# Fitting a minibinder to an archaeal nitroreductase domain

A lone tryptophan stands out at this binding site, set in a helix among leucines and alanines, with arginines scattered around it. The target is a nitroreductase domain-containing protein from Archaea, and its partner is a 77-residue minibinder. Every structure and outcome here is computed, and none has been tested in the lab.

Target sequence: MSGVRVIMPSEMALLDGINSLRSVRKFKPDPITDDKLKTVLESASKAASGSNTQPWEFVVVRDAKLKARLKEPMLRTWLARLAGSTGMSPRMRDVYDEATEMLRNTETVPIIIYCCVDLSRVGKSEEVRYASIYPAVQNLMLAAHALGLATCLTVHGSTPTRGEPEVKKILGVPEHVKVACLVYIGYPAVRLGHPKRKPIEKFVHNDRW

Starting binder: SEKLKKKVRKANKEAEKQLAKLSVSEAEEALEAVKAEQKKIKGIATLNFESSKGVIKIPVVGEELAEKYPNPLDAFN

Predicted structure:
Amino acid sequence: MSGVRVIMPSEMALLDGINSLRSVRKFKPDPITDDKLKTVLESASKAASGSNTQPWEFVVVRDAKLKARLKEPMLRTWLARLAGSTGMSPRMRDVYDEATEMLRNTETVPIIIYCCVDLSRVGKSEEVRYASIYPAVQNLMLAAHALGLATCLTVHGSTPTRGEPEVKKILGVPEHVKVACLVYIGYPAVRLGHPKRKPIEKFVHNDRW
Amino acid sequence: SEKLKKKVRKANKEAEKQLAKLSVSEAEEALEAVKAEQKKIKGIATLNFESSKGVIKIPVVGEELAEKYPNPLDAFN
């Protein structure tokens, strides 16, 4: 060693992070430092986007009173959507029950990030603009995971039928900006194993379908 | 059949529309009633639910029929 102080990075090997990332719907109340949140959001901005337009806009919600206000339209529209949800497996019903419980406790989640897309910058199709948001959100979730945080990506508050108009009014989001999704983020209150995924031969088609 | 599949979709969409009129507490009660009715019926039926704003009519798709024509919600894992 040449006498240089080695700063041990808070690193998870890239493939370990990809292989172990999964949704977590129960969080500790512990606050997230500004430094960690900055790293997470900077990582999101490293994603590819159509023509490097970087159409993402993030609304970071920490205030518990604001979270309580946001809870009502999201929970109301979720419950209505559950009424139209049919054919749930027992496993899917468990996931929906967890999502419902997380929504009931919205104000206890340390941070909610509303992931938005600015549609005022034309020149690309709506498909390309929306497509640019999700690579950024995936980077966000992987970076959070590498820092010992957990996340849950959800579409609450993202469309009129999921309460988007009321959410936008509460947050002051402009008309030309759409809420694509949101991410709950906090330290995990549960420890989960690796997610189960289909083997690659089920979804890879060589040359033809 | 495609005809029956369309009727299920219409019923699911209408059920969502009707519950969206309710408060959170009323929607929770209505949803429990819908779940109980789904287990009892075959095909599609109508549940009359007493709300603070009057009776609303909620289409209900029976459990067996729902398994043939599922309508899952988005949830990420």
């Amino acid at each position: 060693m040449s006498g240089v102080r080695v700063i041990m990075p808070s690193e998870m090997a890239l493939l370990d992070g990809i292989n172990s990332l999964r949704s977590v719907r129960k969080f500790k109340p512990d606050p997230i430092t500004d430094d960690k949140l900055k790293t997470v959001l900077e990582s999101a901005s490293k994603a590819a986007s159509g023509s490097n337009t970087q159409p993402w806009e993030f609304v970071v919600v920490r205030d518990a009173k604001l979270k309580a206000r946001l809870k009502e339209p999201m929970l109301r529209t979720w419950l209505a959507r559950l009424a139209g949800s049919t054919g749930m497996s027992p496993r899917m019903r468990d996931v929906y029950d967890e999502a419902t419980e997380m929504l009931r406790n919205t104000e206890t989640v340390p941070i909610i990030i509303y992931c938005c897309v600015d549609l005022s910058r034309v020149g690309k199709s709506e498909e390309v603009r929306y497509a640019s948001i999700y690579p950024a959100v995936q980077n966000l979730m992987l970076a959070a995971h590498a820092l010992g945080l957990a996340t849950c990506l959800t579409v609450h508050g993202s469309t009129p039928t999921r309460g988007e108009p009321e959410v936008k009014k509460i947050l002051g989001v402009p008309e030309h900006v759409k809420v694509a999704c949101l991410v709950y983020i906090g330290y995990p209150a549960v420890r989960l194993g690796h997610p189960k995924r289909k083997p690659i031969e089920k979804f890879v088609h060589n040359d033809r379908w | 059949s495609e005809k029956l599949k369309k009727k299920v979709r219409k019923a699911n969409k209408e059920a969502e529309k009707q519950l969206a009129k309710l408060s959170v507490s009323e929607a929770e009660e209505a949803l429990e009633a819908v779940k109980a009715e789904q287990k009892k019926i075959k095909g599609i039926a109508t549940l009359n639910f007493e709300s603070s704003k009057g009776v609303i009519k909620i289409p209900v798709v029976g459990e067996e029929l729902a398994e043939k024509y599922p309508n899952p919600l988005d949830a990420f894992n």

Each mutant is made from the best design so far, the incumbent, and compared with it.

## A20K/L73E

Binder A20 grazes target R76 and A80, while loop residue L73 nestles against target W78, R81, L82, S85 and Y96. What happens when both become charged?

Result: Predicted affinity is lower, and the starting design stays. The mutant cannot be placed reliably, but glutamate plausibly suits those largely hydrophobic neighbours poorly.

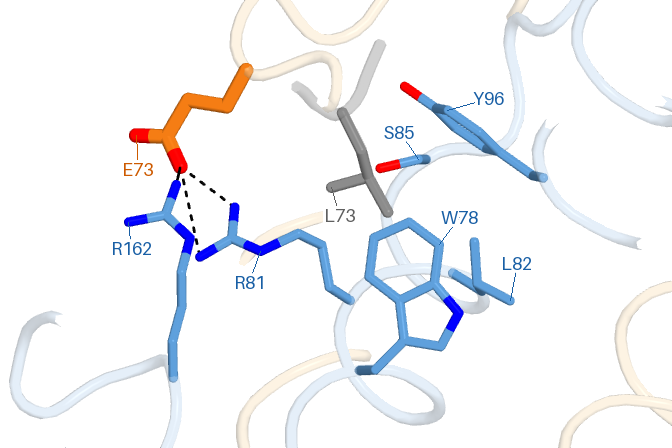
L73E, with the old side chain gray, the new one orange, and target residues including W78, L82 and Y96 blue. These views use one predicted model apiece and draw its polar contacts as dashes; the text goes by what most predictions agree on, which may be fewer bonds.

## V24W/A66R

Binder V24, in helix 2, rests on target L75 and R76, and A66, in helix 3, meets target T86. How do larger side chains fare?

Result: Predicted affinity is far lower, so neither is kept. No dependable pose emerges, and crowding at either position could be responsible.

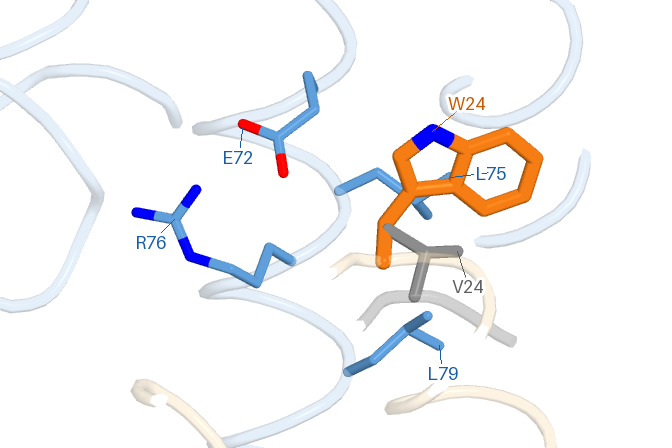
V24W beside target E72, L75, R76 and L79.

## E67D/L73F

Binder E67, in helix 3, only brushes target G87, and L73 occupies the patch around target W78. What do a shorter acid and an aromatic ring do?

Result: Predicted affinity is about the same, and the incumbent stays. Binder F73 keeps leucine's contacts except target R81, while D67 remains peripheral. The patch seems to accept another hydrophobic shape.

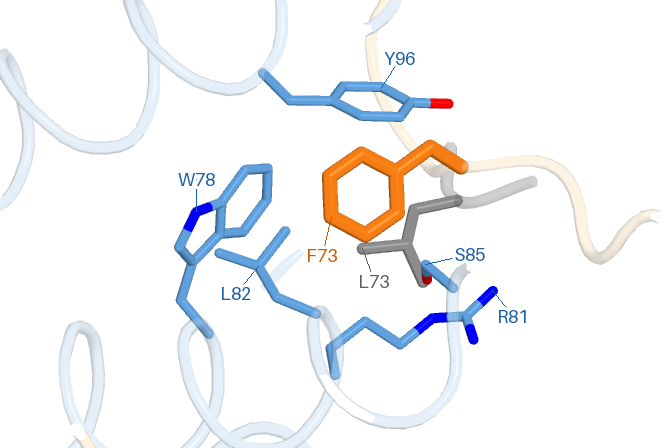
L73F among target W78, R81, L82, S85 and Y96.

## N71R/F76D

In the binder's tail, N71 hydrogen-bonds to the backbone of target G84 and T86. Binder F76 lies against target L153, its backbone bonding to target S23 and R25. Does adding charges here matter?

Result: Predicted affinity is essentially unchanged, and the mutant is set aside. Binder R71 preserves asparagine's bonds, but D76 makes no lasting contact. A new salt bridge from binder E16 to target R162 may offset that loss.

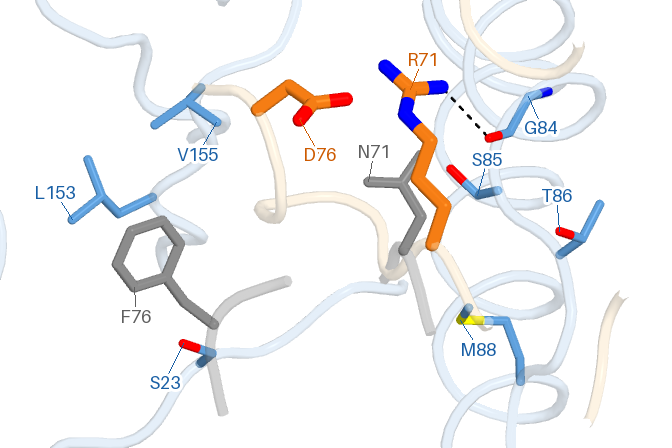
N71R/F76D with target S23, G84, T86 and L153.

## N12Q/K35Q

Binder N12, in helix 1, touches target G84 and hydrogen-bonds to T86, while binder K35, in helix 2, has no regular partner. What if both become glutamine?

Result: Predicted affinity is higher, making this the new incumbent. Binder Q12 lies against target G84 and S85, and Q35 skims target R93. The pose shifts, adding salt bridges from binder E16 to target R162 and from binder E63 to target R93. Removing a positive charge near R93 may help, though neither mutation is tested alone.

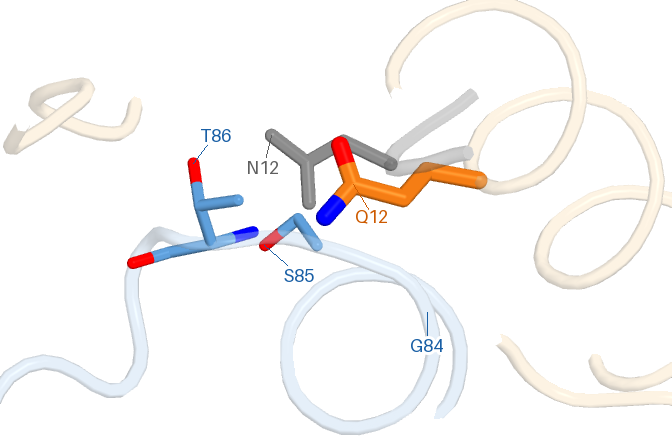
N12Q next to target G84, S85 and T86.

## A27R/E63D/L73S

Binder A27 sits against target L79, binder E63 meets target P90 and pairs with R93, and binder L73 covers the target's W78 patch. What follows from enlarging the first and shrinking the others?

Result: The mutant has far lower predicted affinity and is dropped. Its placement is uncertain. Serine would give up hydrophobic surface and arginine could crowd target L79, but the effects cannot be separated.

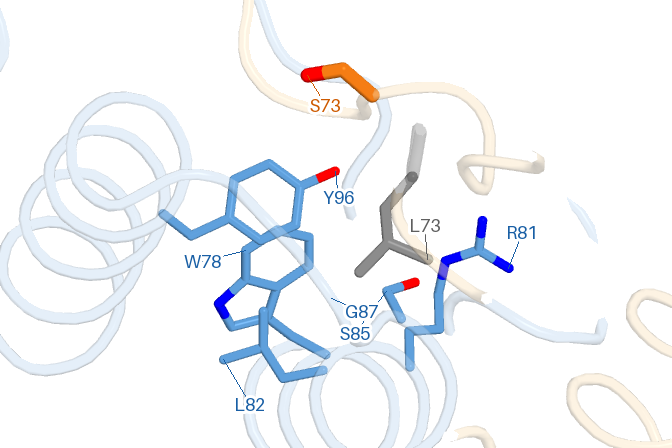
L73S with target W78, R81, L82 and Y96.

## E28R/Q35V

In helix 2, binder E28 leans on target L79 and forms a salt bridge with R104. Binder Q35 just reaches target R93. What does a charge reversal do alongside a valine?

Result: Predicted affinity is much lower, and the incumbent holds. Binder R28 puts a positive charge near target R104, and V35 has no stable contact. Trading attraction for repulsion is the likely cost.

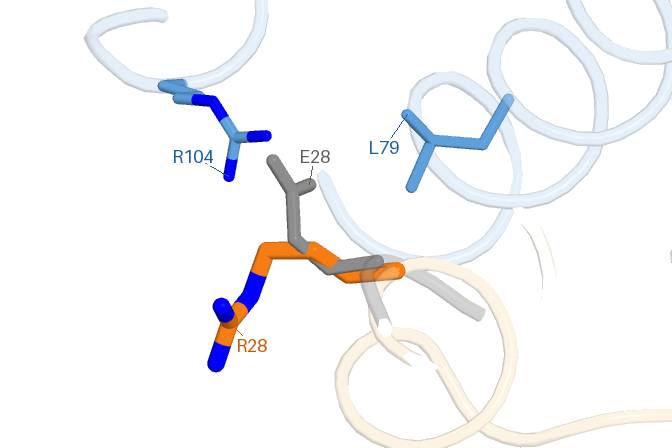
E28R near target L79 and R104.

## E28Y/E67D

Binder E28 pairs with target R104. In the incumbent's pose, binder E67 lies along target S89 and P90 and bonds to R91 through both a hydrogen bond and a salt bridge. Can tyrosine and aspartate stand in?

Result: Predicted affinity falls far below the incumbent's, and the pair is discarded. The pose shifts, with binder Y28 still on target L79 and D67 only grazing target G87 and M88. Both salt bridges disappear, which probably explains the drop.

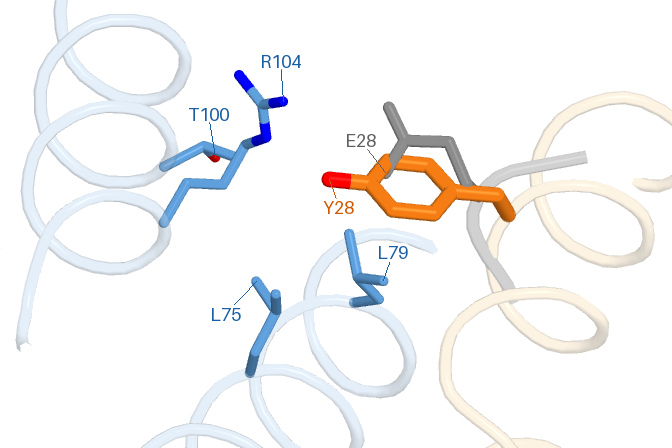
E28Y with target L75, L79, T100 and R104.

## A27M/A30L/E63K

Binder A27 contacts target L79, and A30, also in helix 2, lightly touches target A83. Binder E63 pairs with target R93. How do extra bulk and an opposite charge play out?

Result: Far lower predicted affinity rules the mutant out. Without a trustworthy pose, crowding between the helices and repulsion from target R93 are only possibilities.

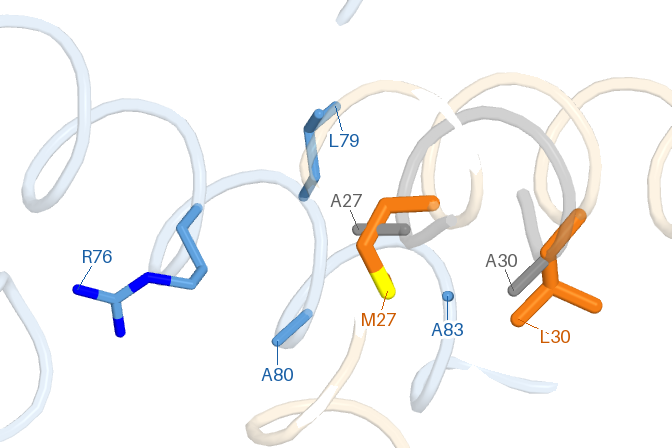
A27M/A30L facing target R76, L79, A80 and A83.

## Q12N/L31F

Binder Q12 rests on target G84 and S85, and L31, in helix 2, on target L82 and A83. What comes of restoring asparagine and adding a ring?

Result: Predicted affinity is much lower, so Q12 and L31 stay. Binder N12 loses target S85, while F31 keeps leucine's partners. The salt bridges from binder E16 to target R162 and binder E63 to target R93 break, suggesting that local changes in size disturb the wider fit.

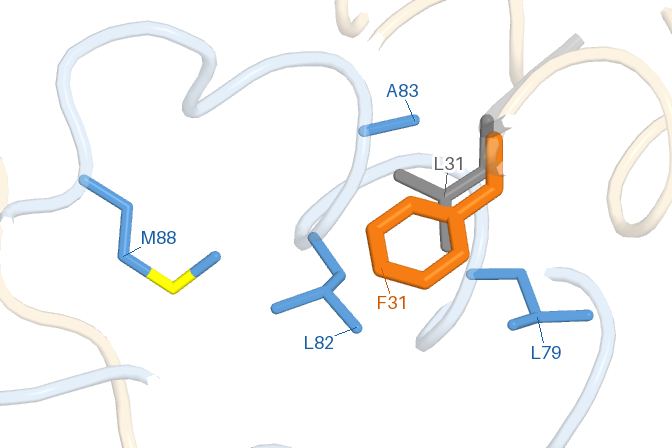
L31F beside target L79, L82, A83 and M88.

## K17D/L19A/L31H

In helix 1, binder K17 lies against target R162, and L19 against target A80 and A83. Binder L31 covers target L82 and A83. What happens when an acid arrives and both leucines go?

Result: The incumbent stands, as predicted affinity is far lower. Binder D17 gains a salt bridge to target R162, and H31 hydrogen-bonds to the backbone of target L82. However, neither A19 nor H31 packs against target A83, and the lost hydrophobic contact probably outweighs those gains.

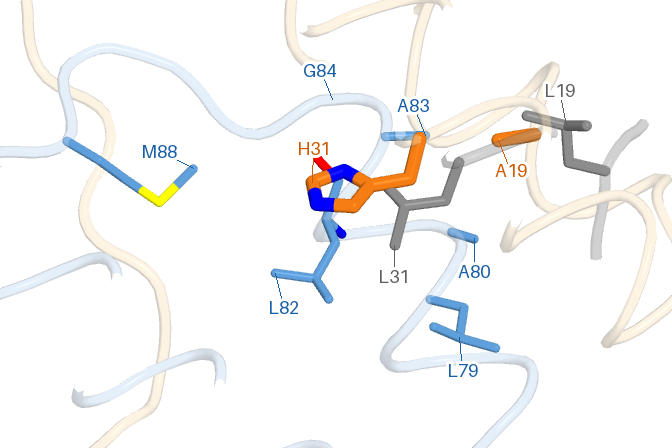
L19A/L31H with target A80, L82 and A83.

## Q12D/E16D/L22M

Binder Q12 meets target G84 and S85. Binder E16, one turn along helix 1, touches target A80 and bridges R81 and R162, while binder loop residue L22 brushes target R76. How do two aspartates and a methionine compare?

Result: Predicted affinity is far lower, and none is retained. Binder D16 keeps only the bridge to target R162, D12 moves to target T86, and M22 stays marginal. Aspartate may be too short to serve both arginines.

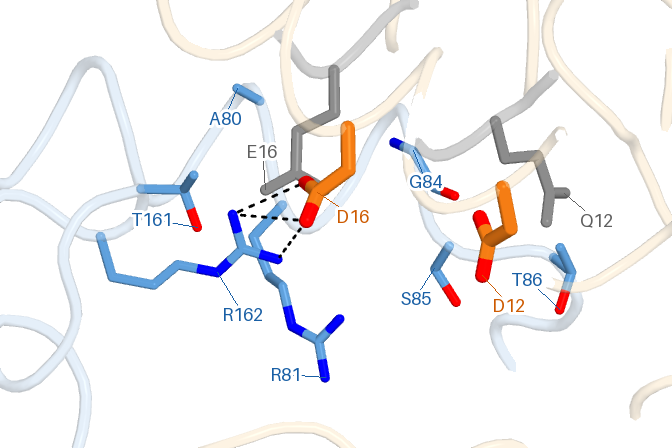
Q12D/E16D with target R81, G84, S85, T86 and R162.

## E16Y/A30W

Binder E16 links target R81 and R162, and binder A30 sits at the edge of target A83. What do aromatics do here?

Result: They give much lower predicted affinity and are not carried forward. No clear pose is found. Tyrosine cannot form glutamate's salt bridges, and tryptophan may lack room.

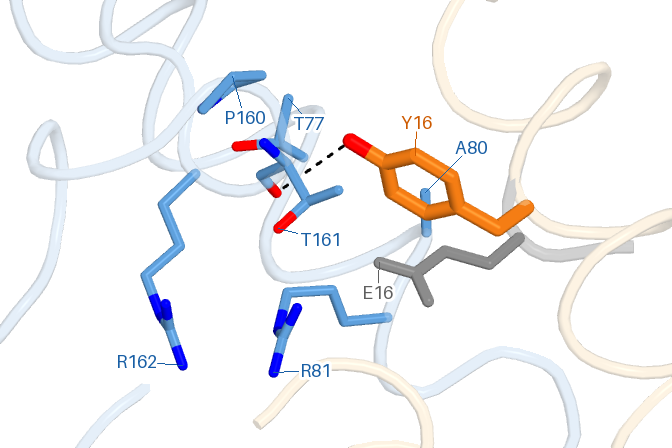
E16Y among target T77, A80, R81 and R162.

## E50P/E67D/P70E

Binder E50, in strand 1, and P70, in the tail, have no consistent target contact. Binder E67 engages target S89, P90 and R91. What does rearranging acids and prolines bring?

Result: Predicted affinity is higher, and this mutant becomes the incumbent. Binder D67 hydrogen-bonds to target S89 and keeps the R91 salt bridge. Binder E70 packs against and hydrogen-bonds to target Y96, and binder D74 settles onto target W78 and R81, while P50 stays out of contact. The new tail contacts are a plausible cause, but no single mutation can take the credit.

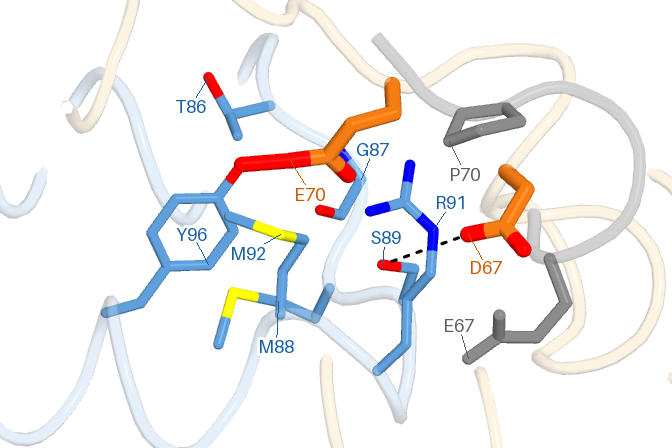
E67D/P70E near target S89, R91 and Y96, with the old binder laid onto the new pose.

## L22Y/P59N/N77Y

Binder L22 skims target R76, and P59, in strand 2, skims target G84. The binder's terminal N77 hydrogen-bonds to target R25 and, through its backbone, to R197. What do two tyrosines and an asparagine change?

Result: Predicted affinity is far lower, leaving the incumbent in place. Binder Y77 keeps those bonds and adds target V95 and E98, while Y22 and N59 make only glancing contact. Binder D74 loses its packing against target W78 and R81, but the contacts do not clearly explain so large a drop.

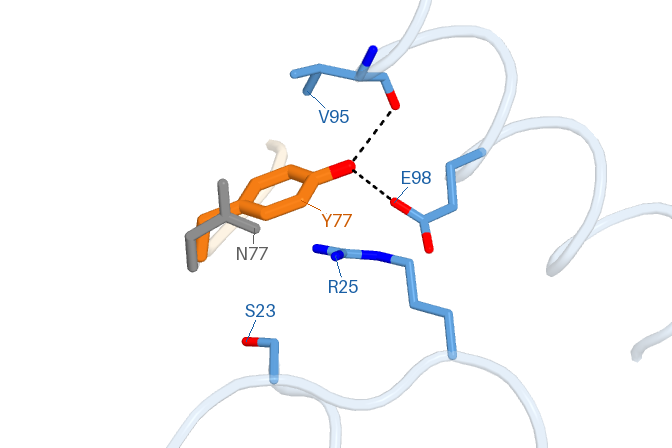
N77Y with target S23, R25, V95 and E98.

## The design with N12Q/K35Q/E50P/E67D/P70E

The best design overall has far higher predicted affinity than the start, and its interface is modelled with confidence.

Final binder: SEKLKKKVRKAQKEAEKQLAKLSVSEAEEALEAVQAEQKKIKGIATLNFPSSKGVIKIPVVGEELADKYENPLDAFN

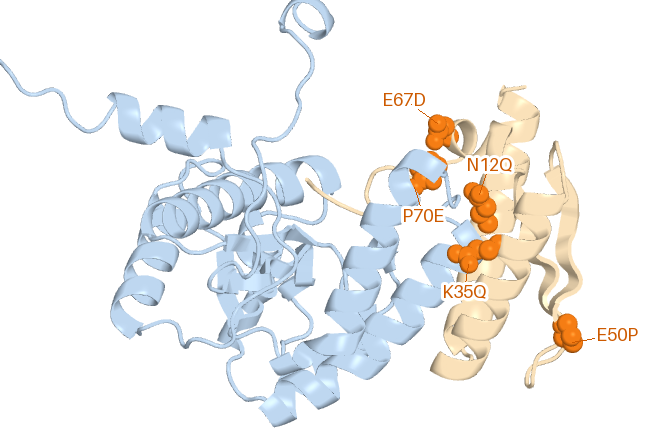
The whole final complex, with the target pale blue, the binder pale orange, and side chains that differ from the start as orange spheres.

## What this target wants

The predictions favor a compact hydrophobic face against the target helix from L75 to A83, supplied by binder L19, V24, A27 and L31. Every mutant that enlarges binder position 24, 27, 30 or 31 has far lower predicted affinity, though always alongside other mutations.

Around that face, they favor acids opposite the target's arginines: binder E16 for R81 and R162, E28 for R104, E63 for R93, and an acid at 67 for R91. Aspartate at 67 appears in mutants with unchanged, lower and higher predicted affinity, so its value seems to depend on context.

The favored design also places binder Q12 against target G84 and S85, and binder E70 and D74 against target Y96 and W78, respectively. Binder position 73 tolerates leucine or phenylalanine in the starting pose, whereas both mutants with a polar residue there fare worse. The predictions argue against crowding the helical face, stripping its leucines, or replacing the acids that pair with the target's arginines.